Researcher: The surface this nanobody covers is a tryptophan-rich patch on the target's strands, edged by loops that carry acidic residues and cysteines. The target is the ChsH2 C-terminal OB-fold domain-containing protein from Actinomycetes, and the stretch used may be one domain of it.
Target sequence: MVGKVARDAATAEFFDGTARGELLLRRCHDGHLSSPYATACETCAAADLTATPAKGGGTVVSHAAAHRRDGTTLPLVIVELDEGPWWWSCVVGAEPHEVTTGARVRLHHERADGGSEAVPVFRLVAA
Starting nanobody sequence: QVQLVESGGGLVQAGGSLRLSCAASGFTSDFYIMHWYRQAPGKEREWVAAIKTTSGRTHYADSVKGRFTISRDNAKNTVYLQMNSLKPEDTAVYYCNVREYLSPGRTEDYWGQGTQVTVSA

This is the structural model for those sequences.
Amino acid sequence: MVGKVARDAATAEFFDGTARGELLLRRCHDGHLSSPYATACETCAAADLTATPAKGGGTVVSHAAAHRRDGTTLPLVIVELDEGPWWWSCVVGAEPHEVTTGARVRLHHERADGGSEAVPVFRLVAA
Amino acid sequence: QVQLVESGGGLVQAGGSLRLSCAASGFTSDFYIMHWYRQAPGKEREWVAAIKTTSGRTHYADSVKGRFTISRDNAKNTVYLQMNSLKPEDTAVYYCNVREYLSPGRTEDYWGQGTQVTVSA
């Protein structure tokens, strides 16, 4: 089942970013980076945040397997981006047994069929 | 339920040191950021330091860099604030805060009751 991948006023900027191949983090005046939906800096609580694209590198800090309707499995992950924020996503192009805690990943984007927004996903970085 | 208990406050002369502790329990996830805040009488609460549980990455307010160190006990859910070279302007109630990340888009903030630090001239 396709999840809710439609923008609203609160998510419009995020999806403008994914349409450009970006994952927009939130940056405070002191330069701390927070997750894409943060309304206040996760480090210092400053409220005046601006968007900045993530560089795209990260490390898997948690993983699980999701079983799809077509009988395939999808590695689900929590990624700690090199900039610090956590992001919940999946790894494409890999089997669940290939995805381990500590694995290096890189940001990519995919669209679900049906014309929905581009969503951030990850791929393993080749050793 | 999540509980935070601060300790280690007290009276100290300028130039002295104190170590604050925050014992945390009751979390349902491994993904949280621990903070210290402080509030002097008549002032807004201000952020002091943060530590992230997965990486141990630390951040400090400019007013305390080089003097304060946040750290975490690997065997316990306890965070420390080592405060060195204390100044009278560091006088405040110090609060432990935890932001727990429960699921995509869902966080919870928890606060301790505070511990008083008083730095005499």
How does the starting design sit there?

Modeller: Residues are numbered straight along each chain, not by an antibody scheme. The binder's Phe31 (CDR1) lies against target Val61, Ser62, Ile78 and Trp86. In CDR2, Thr54 and Ser55 hydrogen-bond to target Glu80, while Lys52 and Arg57 reach backbone in the target's 82–84 stretch. Framework Trp47 covers target His32, Thr43 and Cys44, and CDR3 leans on Trp86 and Trp88. These structures, and every binding change we discuss, are a model's forecasts, not laboratory observations.

Researcher: Take p.Thr53Pro in CDR2 first. What does the threonine do?

Modeller: It only grazes target Trp86. The candidate is predicted to leave binding about unchanged, so the baseline stays as it is. Pro53 makes no lasting contact, and neighbouring Thr54 loses its hydrogen bond to Trp86. Position 53 probably matters little because it sits at the margin of the contact.

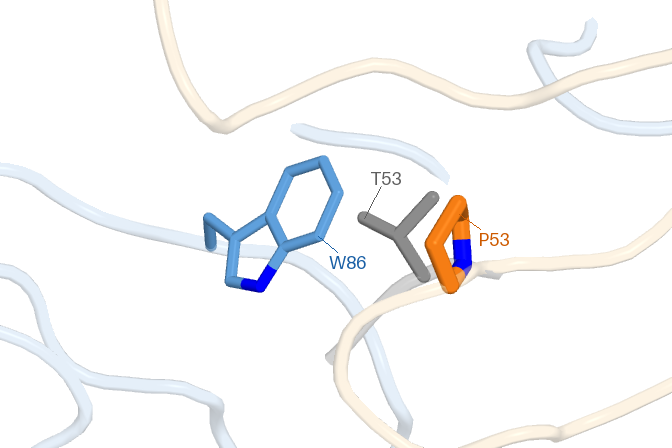
Close-up of p.Thr53Pro, with the old side chain gray, the new one orange and target Trp86 blue. Only one of the repeated predictions is pictured each time, with dashes for its possible hydrogen bonds; the description keeps to bonds found in a majority of the models.

Researcher: Next, p.Tyr101Phe in CDR3, which removes a hydroxyl.

Modeller: Tyr101 hydrogen-bonds to target Glu42 and packs against Glu42, Trp86 and Trp88. The substitution is predicted to improve binding, and it becomes part of the baseline. Phe101 still packs on Glu42 and Trp86, but gives up the hydrogen bond and Trp88. Elsewhere, Ile33 now meets Glu42, and Arg99 hydrogen-bonds to the backbone of target Cys41. A less polar ring may simply suit the tryptophan surface better.

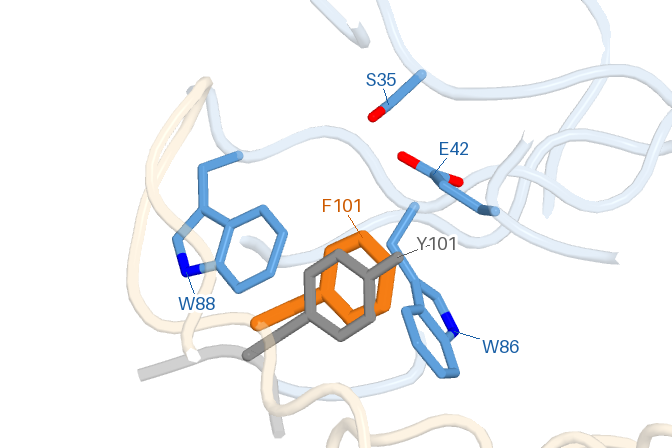
Close-up of p.Tyr101Phe beside target Ser35, Glu42, Trp86 and Trp88.

Researcher: What about p.Phe31Asn in CDR1?

Modeller: Phe31 is the residue buried against target Val61, Ser62, Ile78 and Trp86. Replacing it with asparagine is predicted to impair binding severely, and the baseline is kept. The model settles on no reliable placement for Asn31, so its contacts can't be read. The likely problem is polarity: an amide is a poor substitute for a greasy ring on a largely nonpolar patch.

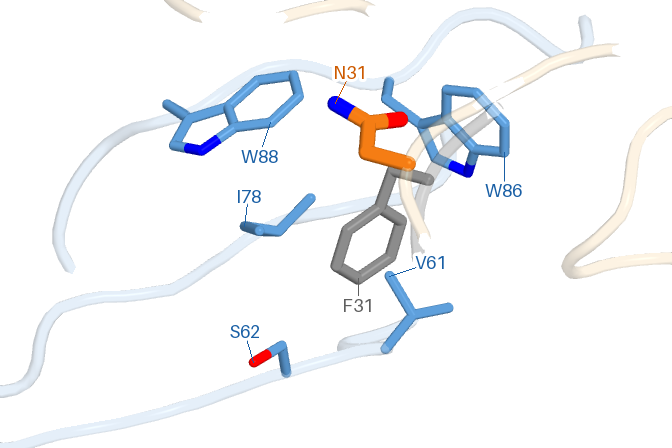
Close-up of p.Phe31Asn, laid onto the earlier design's pose, near target Val61, Ser62, Ile78, Trp86 and Trp88.

Researcher: Back to CDR3, with p.Phe101Val.

Modeller: Phe101 rests on target Glu42 and Trp86. Binding is predicted to stay roughly level, so phenylalanine remains in the baseline. Val101 packs on Trp86 and Trp88 instead. Gly105 gains a backbone-to-backbone hydrogen bond with target Pro36, while Phe31 loses Ser62 and Arg99 loses its bond to Cys41. Valine is smaller but also nonpolar, which may be why it serves about as well.

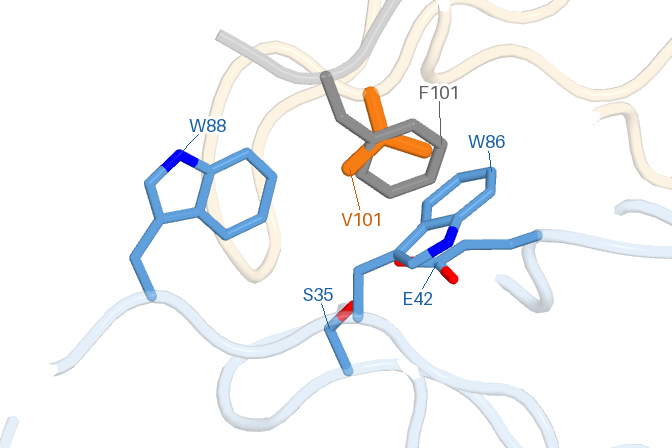
Close-up of p.Phe101Val beside target Ser35, Glu42, Trp86 and Trp88.

Researcher: And p.Ala50Pro, at the start of CDR2?

Modeller: Ala50 makes only slight contact with target Thr43. The candidate is predicted to impair binding by a wide margin, and alanine stays. No dependable pose emerges for Pro50. Proline is bulkier and more rigid than alanine, so this tight spot may not accommodate it.

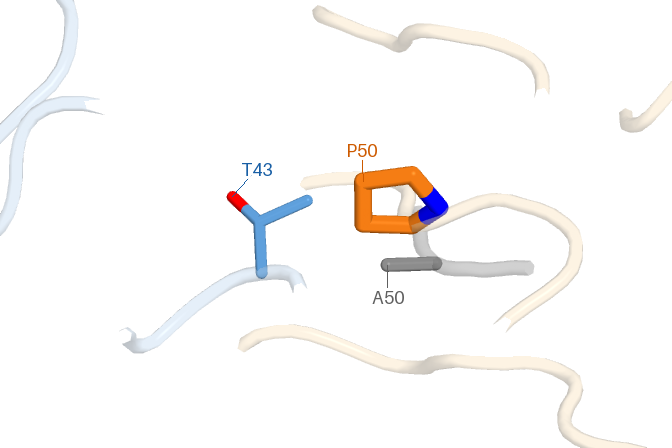
Close-up of p.Ala50Pro near target Thr43.

Researcher: Now a pair in CDR3: p.Phe101Thr + p.Leu102Gly.

Modeller: Phe101 packs on target Glu42 and Trp86; Leu102 merely brushes Trp88. Together the substitutions are predicted to impair binding greatly, and neither is adopted. Neither new residue is placed with confidence. The pair strips nonpolar bulk from the loop, a plausible cause, but this candidate can't divide the blame.

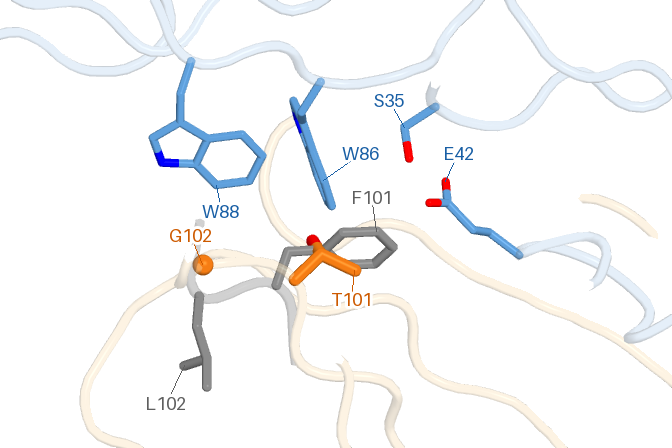
Close-up of p.Phe101Thr + p.Leu102Gly near target Ser35, Glu42, Trp86 and Trp88.

Researcher: How does p.Arg99Asp, also in CDR3, behave?

Modeller: The arginine side chain hydrogen-bonds to the backbone of target Cys41. Asp99 is predicted to impair binding drastically, so Arg99 stays. Its contacts are unresolved. The swap turns a positive charge negative close to target Glu42, and repulsion there is a reasonable suspect.

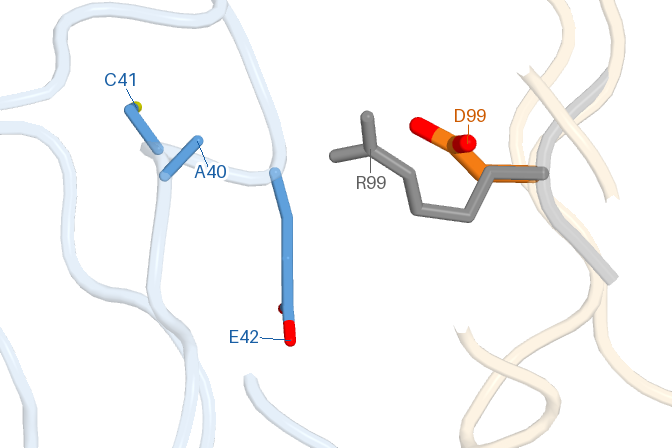
Close-up of p.Arg99Asp, laid onto the earlier design's pose, near target Ala40, Cys41 and Glu42.

Researcher: Then p.Thr53Arg + p.Pro104Phe, spanning CDR2 and CDR3.

Modeller: Thr53 skims target Trp86, and Pro104 packs on Trp88. The combination is predicted to impair binding, and the baseline is unchanged. Arg53 finds no stable partner; Phe104 leaves Trp88 and just touches target Tyr37. Ile33 also loses Glu42, and Thr54 its hydrogen bond to Trp86. Phenylalanine may be too large to nestle where proline did, though the two effects are not separated.

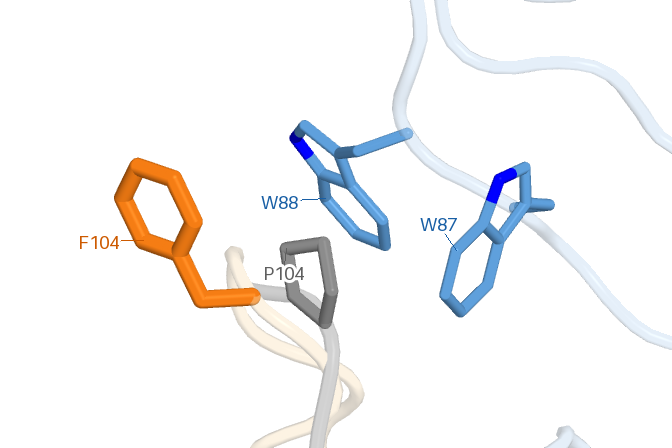
Close-up of p.Pro104Phe near target Trp87 and Trp88.

Researcher: Another pair: p.Phe31Ile + p.Phe101Leu.

Modeller: Phe31 covers target Val61, Ser62, Ile78 and Trp86, and Phe101 covers Glu42 and Trp86. Exchanging both is predicted to impair binding badly, and both phenylalanines stay. Ile31 scarcely reaches Trp86, while Leu101 packs on Trp86 alone. Tyr32 picks up Glu42 and Trp86, but Ile33 loses both and Lys52 loses its packing on Trp86. Less nonpolar coverage fits the result, without showing which change matters more.

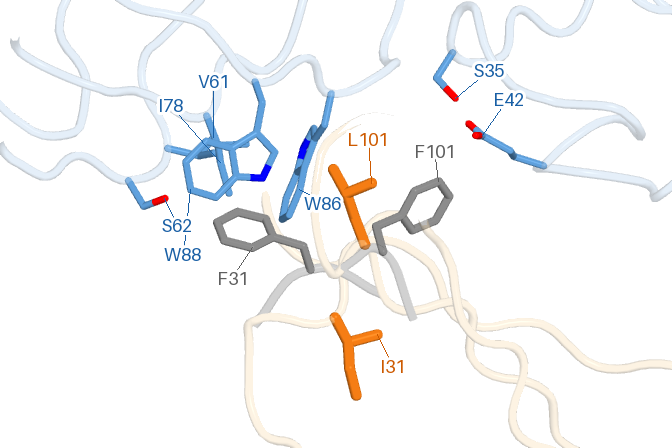
Close-up of p.Phe31Ile + p.Phe101Leu near target Ser35, Glu42, Val61, Ser62, Ile78, Trp86 and Trp88.

Researcher: What does p.Ser103Ile do in CDR3?

Modeller: Ser103 touches target Trp88 only lightly. The substitution is predicted to impair binding, so serine remains. Ile103 has no lasting contact with the target. Losing so light a touch hardly accounts for the drop, and the contacts offer no better explanation.

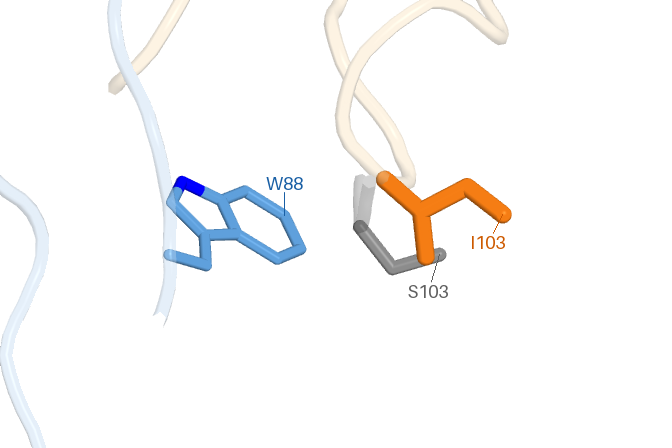
Close-up of p.Ser103Ile near target Trp88.

Researcher: Consider p.His35Phe + p.Phe101Leu, joining CDR1 and CDR3.

Modeller: The His35 side chain hydrogen-bonds to the backbone of target Glu42, and Phe101 packs on Glu42 and Trp86. This candidate is predicted to impair binding very strongly; the baseline holds. Neither new side chain has a trustworthy position. Phenylalanine cannot make histidine's side-chain hydrogen bond, which may contribute, but Leu101 clouds the reading.

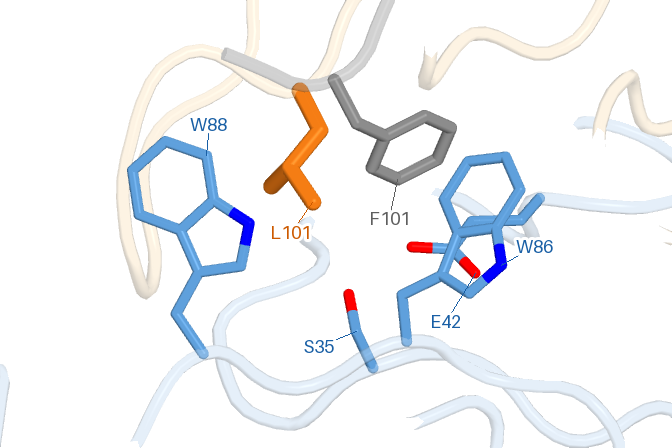
Close-up of p.Phe101Leu near target Ser35, Glu42, Trp86 and Trp88.

Researcher: Position 50 again, this time p.Ala50Gln.

Modeller: Ala50 has that faint contact with target Thr43. Glutamine is predicted to impair binding, and alanine is retained. Gln50 does hydrogen-bond to Thr43 and pack on it, yet Ile33 loses Glu42, and the binder's His59 loses target His32 and Thr43. The longer side chain probably crowds its neighbours, costing more than it brings.

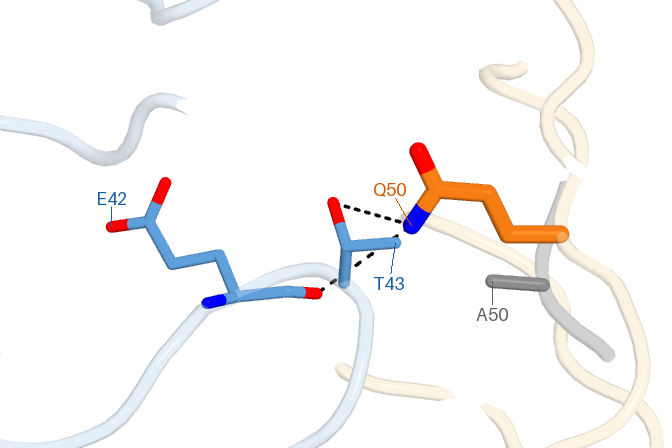
Close-up of p.Ala50Gln near target Glu42 and Thr43.

Researcher: Now p.Tyr32Leu + p.Ile33Met in CDR1.

Modeller: Tyr32 barely meets target Trp86, while Ile33 packs on Glu42 and Trp86. The pair is predicted to improve binding, and both substitutions enter the baseline. Leu32 still only brushes Trp86; Met33 keeps Glu42 and trades Trp86 for Thr43. Arg99 loses its hydrogen bond to Cys41, so that bond is not indispensable. Methionine's longer nonpolar chain may help it reach Thr43, but the gain belongs to the pair.

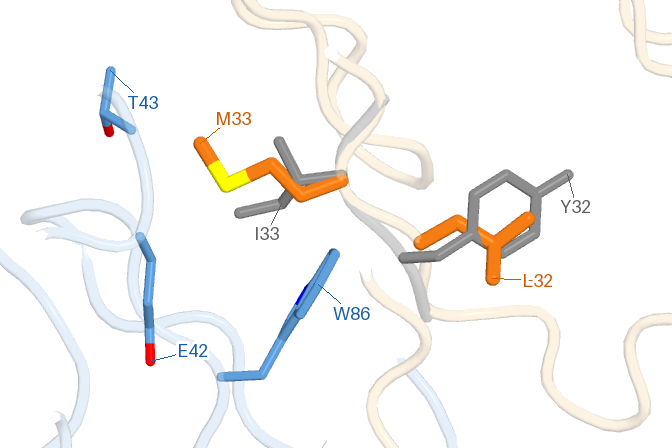
Close-up of p.Tyr32Leu + p.Ile33Met near target Glu42, Thr43 and Trp86.

Researcher: Does p.Leu102Gly alone tell us more?

Modeller: Leu102 makes marginal contact with target Trp88. By itself, the substitution is predicted to impair binding profoundly, and leucine stays. Gly102 even gains a hydrogen bond from its own backbone to Trp88, but Met33 loses Glu42 and Thr54 loses Val61. Glycine removes the whole nonpolar side chain, and the loop may need that bulk to hold its shape.

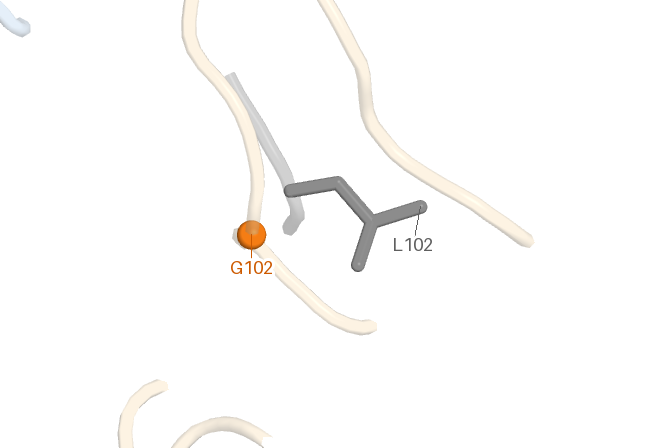
Close-up of p.Leu102Gly, with no target residue near enough to be drawn.

Researcher: Try p.Phe31Leu + p.Arg106Tyr, in CDR1 and CDR3.

Modeller: Phe31 now packs on target Val61, Ile78 and Trp86; Arg106 has no steady partner. Binding is predicted to be much the same, so the baseline carries on unaltered. Leu31 keeps Ile78 and Trp86, drops Val61 and adds Trp88. Tyr106 gains nothing lasting, and Thr54 loses Val61. Leucine is still nonpolar, which may be enough here, although an offsetting effect from Tyr106 can't be excluded.

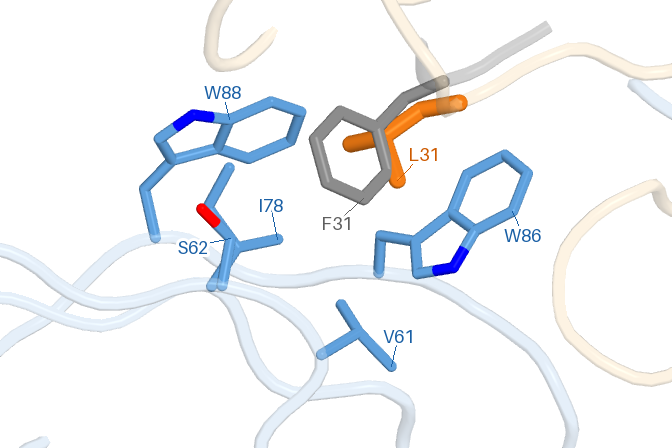
Close-up of p.Phe31Leu near target Val61, Ser62, Ile78, Trp86 and Trp88.

Researcher: And p.Pro104Ile, in CDR3?

Modeller: Pro104 packs on target Trp88. Isoleucine is predicted to improve binding, and it joins the baseline. Ile104 keeps Trp88 and adds target Tyr37 and Trp87. A somewhat larger nonpolar side chain probably covers more of this aromatic surface.

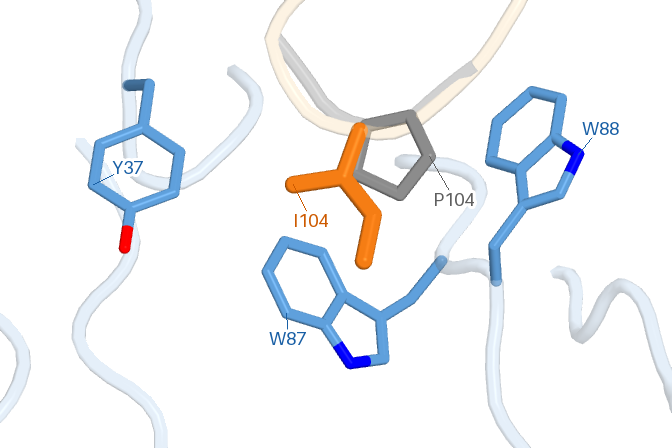
Close-up of p.Pro104Ile near target Tyr37, Trp87 and Trp88.

Researcher: Next, p.Leu32Tyr + p.Met33Phe in CDR1.

Modeller: Leu32 just grazes target Trp86, and Met33 packs on Glu42 and Thr43. The pair is predicted to impair binding heavily, so Leu32 and Met33 stay. Tyr32 touches Trp86 no more firmly; Phe33 keeps Glu42 but swaps Thr43 for Trp86. Thr54 loses Val61, Arg57 loses the backbone of Glu83, and the binder's His59 loses target His32. A bulky ring at 33 may disturb the surroundings, but the pair doesn't prove it.

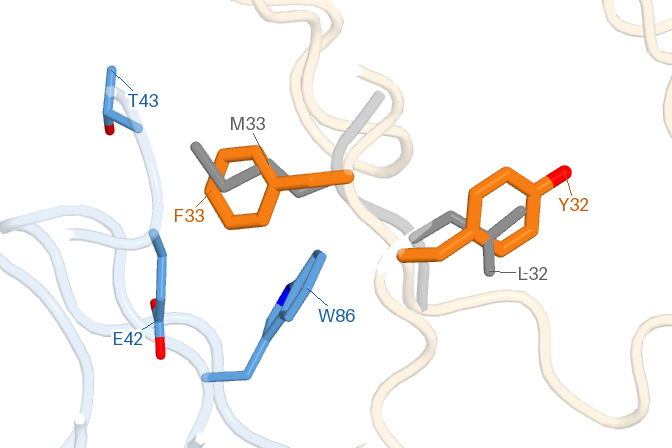
Close-up of p.Leu32Tyr + p.Met33Phe near target Glu42, Thr43 and Trp86.

Researcher: Which design is best overall?

Modeller: The current baseline, which carries p.Tyr32Leu + p.Ile33Met + p.Tyr101Phe + p.Pro104Ile. It is predicted to improve binding by a large margin over the start.
Final nanobody sequence: QVQLVESGGGLVQAGGSLRLSCAASGFTSDFLMMHWYRQAPGKEREWVAAIKTTSGRTHYADSVKGRFTISRDNAKNTVYLQMNSLKPEDTAVYYCNVREFLSIGRTEDYWGQGTQVTVSA

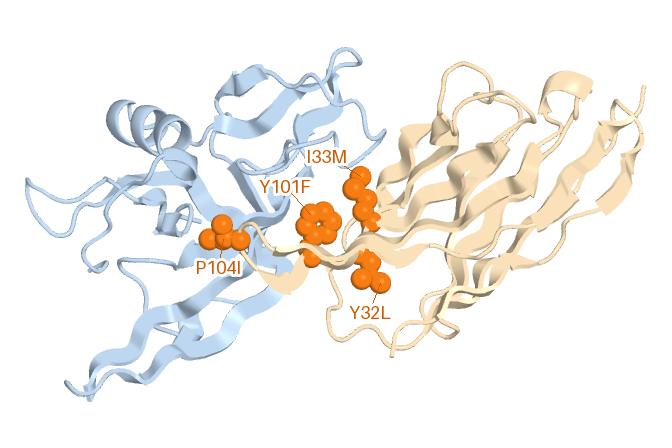
The whole final complex, target pale blue and binder pale orange, with side chains that differ from the start as orange spheres.

Researcher: So what does this target want from a binder?

Modeller: The predictions favor nonpolar side chains over the tryptophan patch. At 31, phenylalanine serves well and leucine looks tolerable, while asparagine is disfavored. At 101, phenylalanine is preferred to tyrosine, with valine about equal; leucine appears only in failing pairs, so its own effect is unknown. At 104, isoleucine is favored over proline, and phenylalanine is doubtful.

Around target Glu42 and Thr43, Met33 looks good alongside Leu32, though their credit is shared. His35 is worth keeping for its hydrogen bond, with the caution that it was only replaced together with Phe101. Position 50 should stay small: both proline and glutamine are disfavored, even though glutamine gains contacts of its own.

In CDR3, avoid aspartate at 99, glycine at 102 and isoleucine at 103. Leu102 barely touches the target, yet losing it is costly in the predictions, so contact alone is a poor guide to importance. Position 53 seems forgiving towards proline; arginine there remains unresolved.

Trp47, Lys52, Thr54, Ser55 and Arg57 supply much of the remaining contact, including polar links to the target's acidic edge. None was varied, so keeping them is a sensible inference rather than a tested lesson.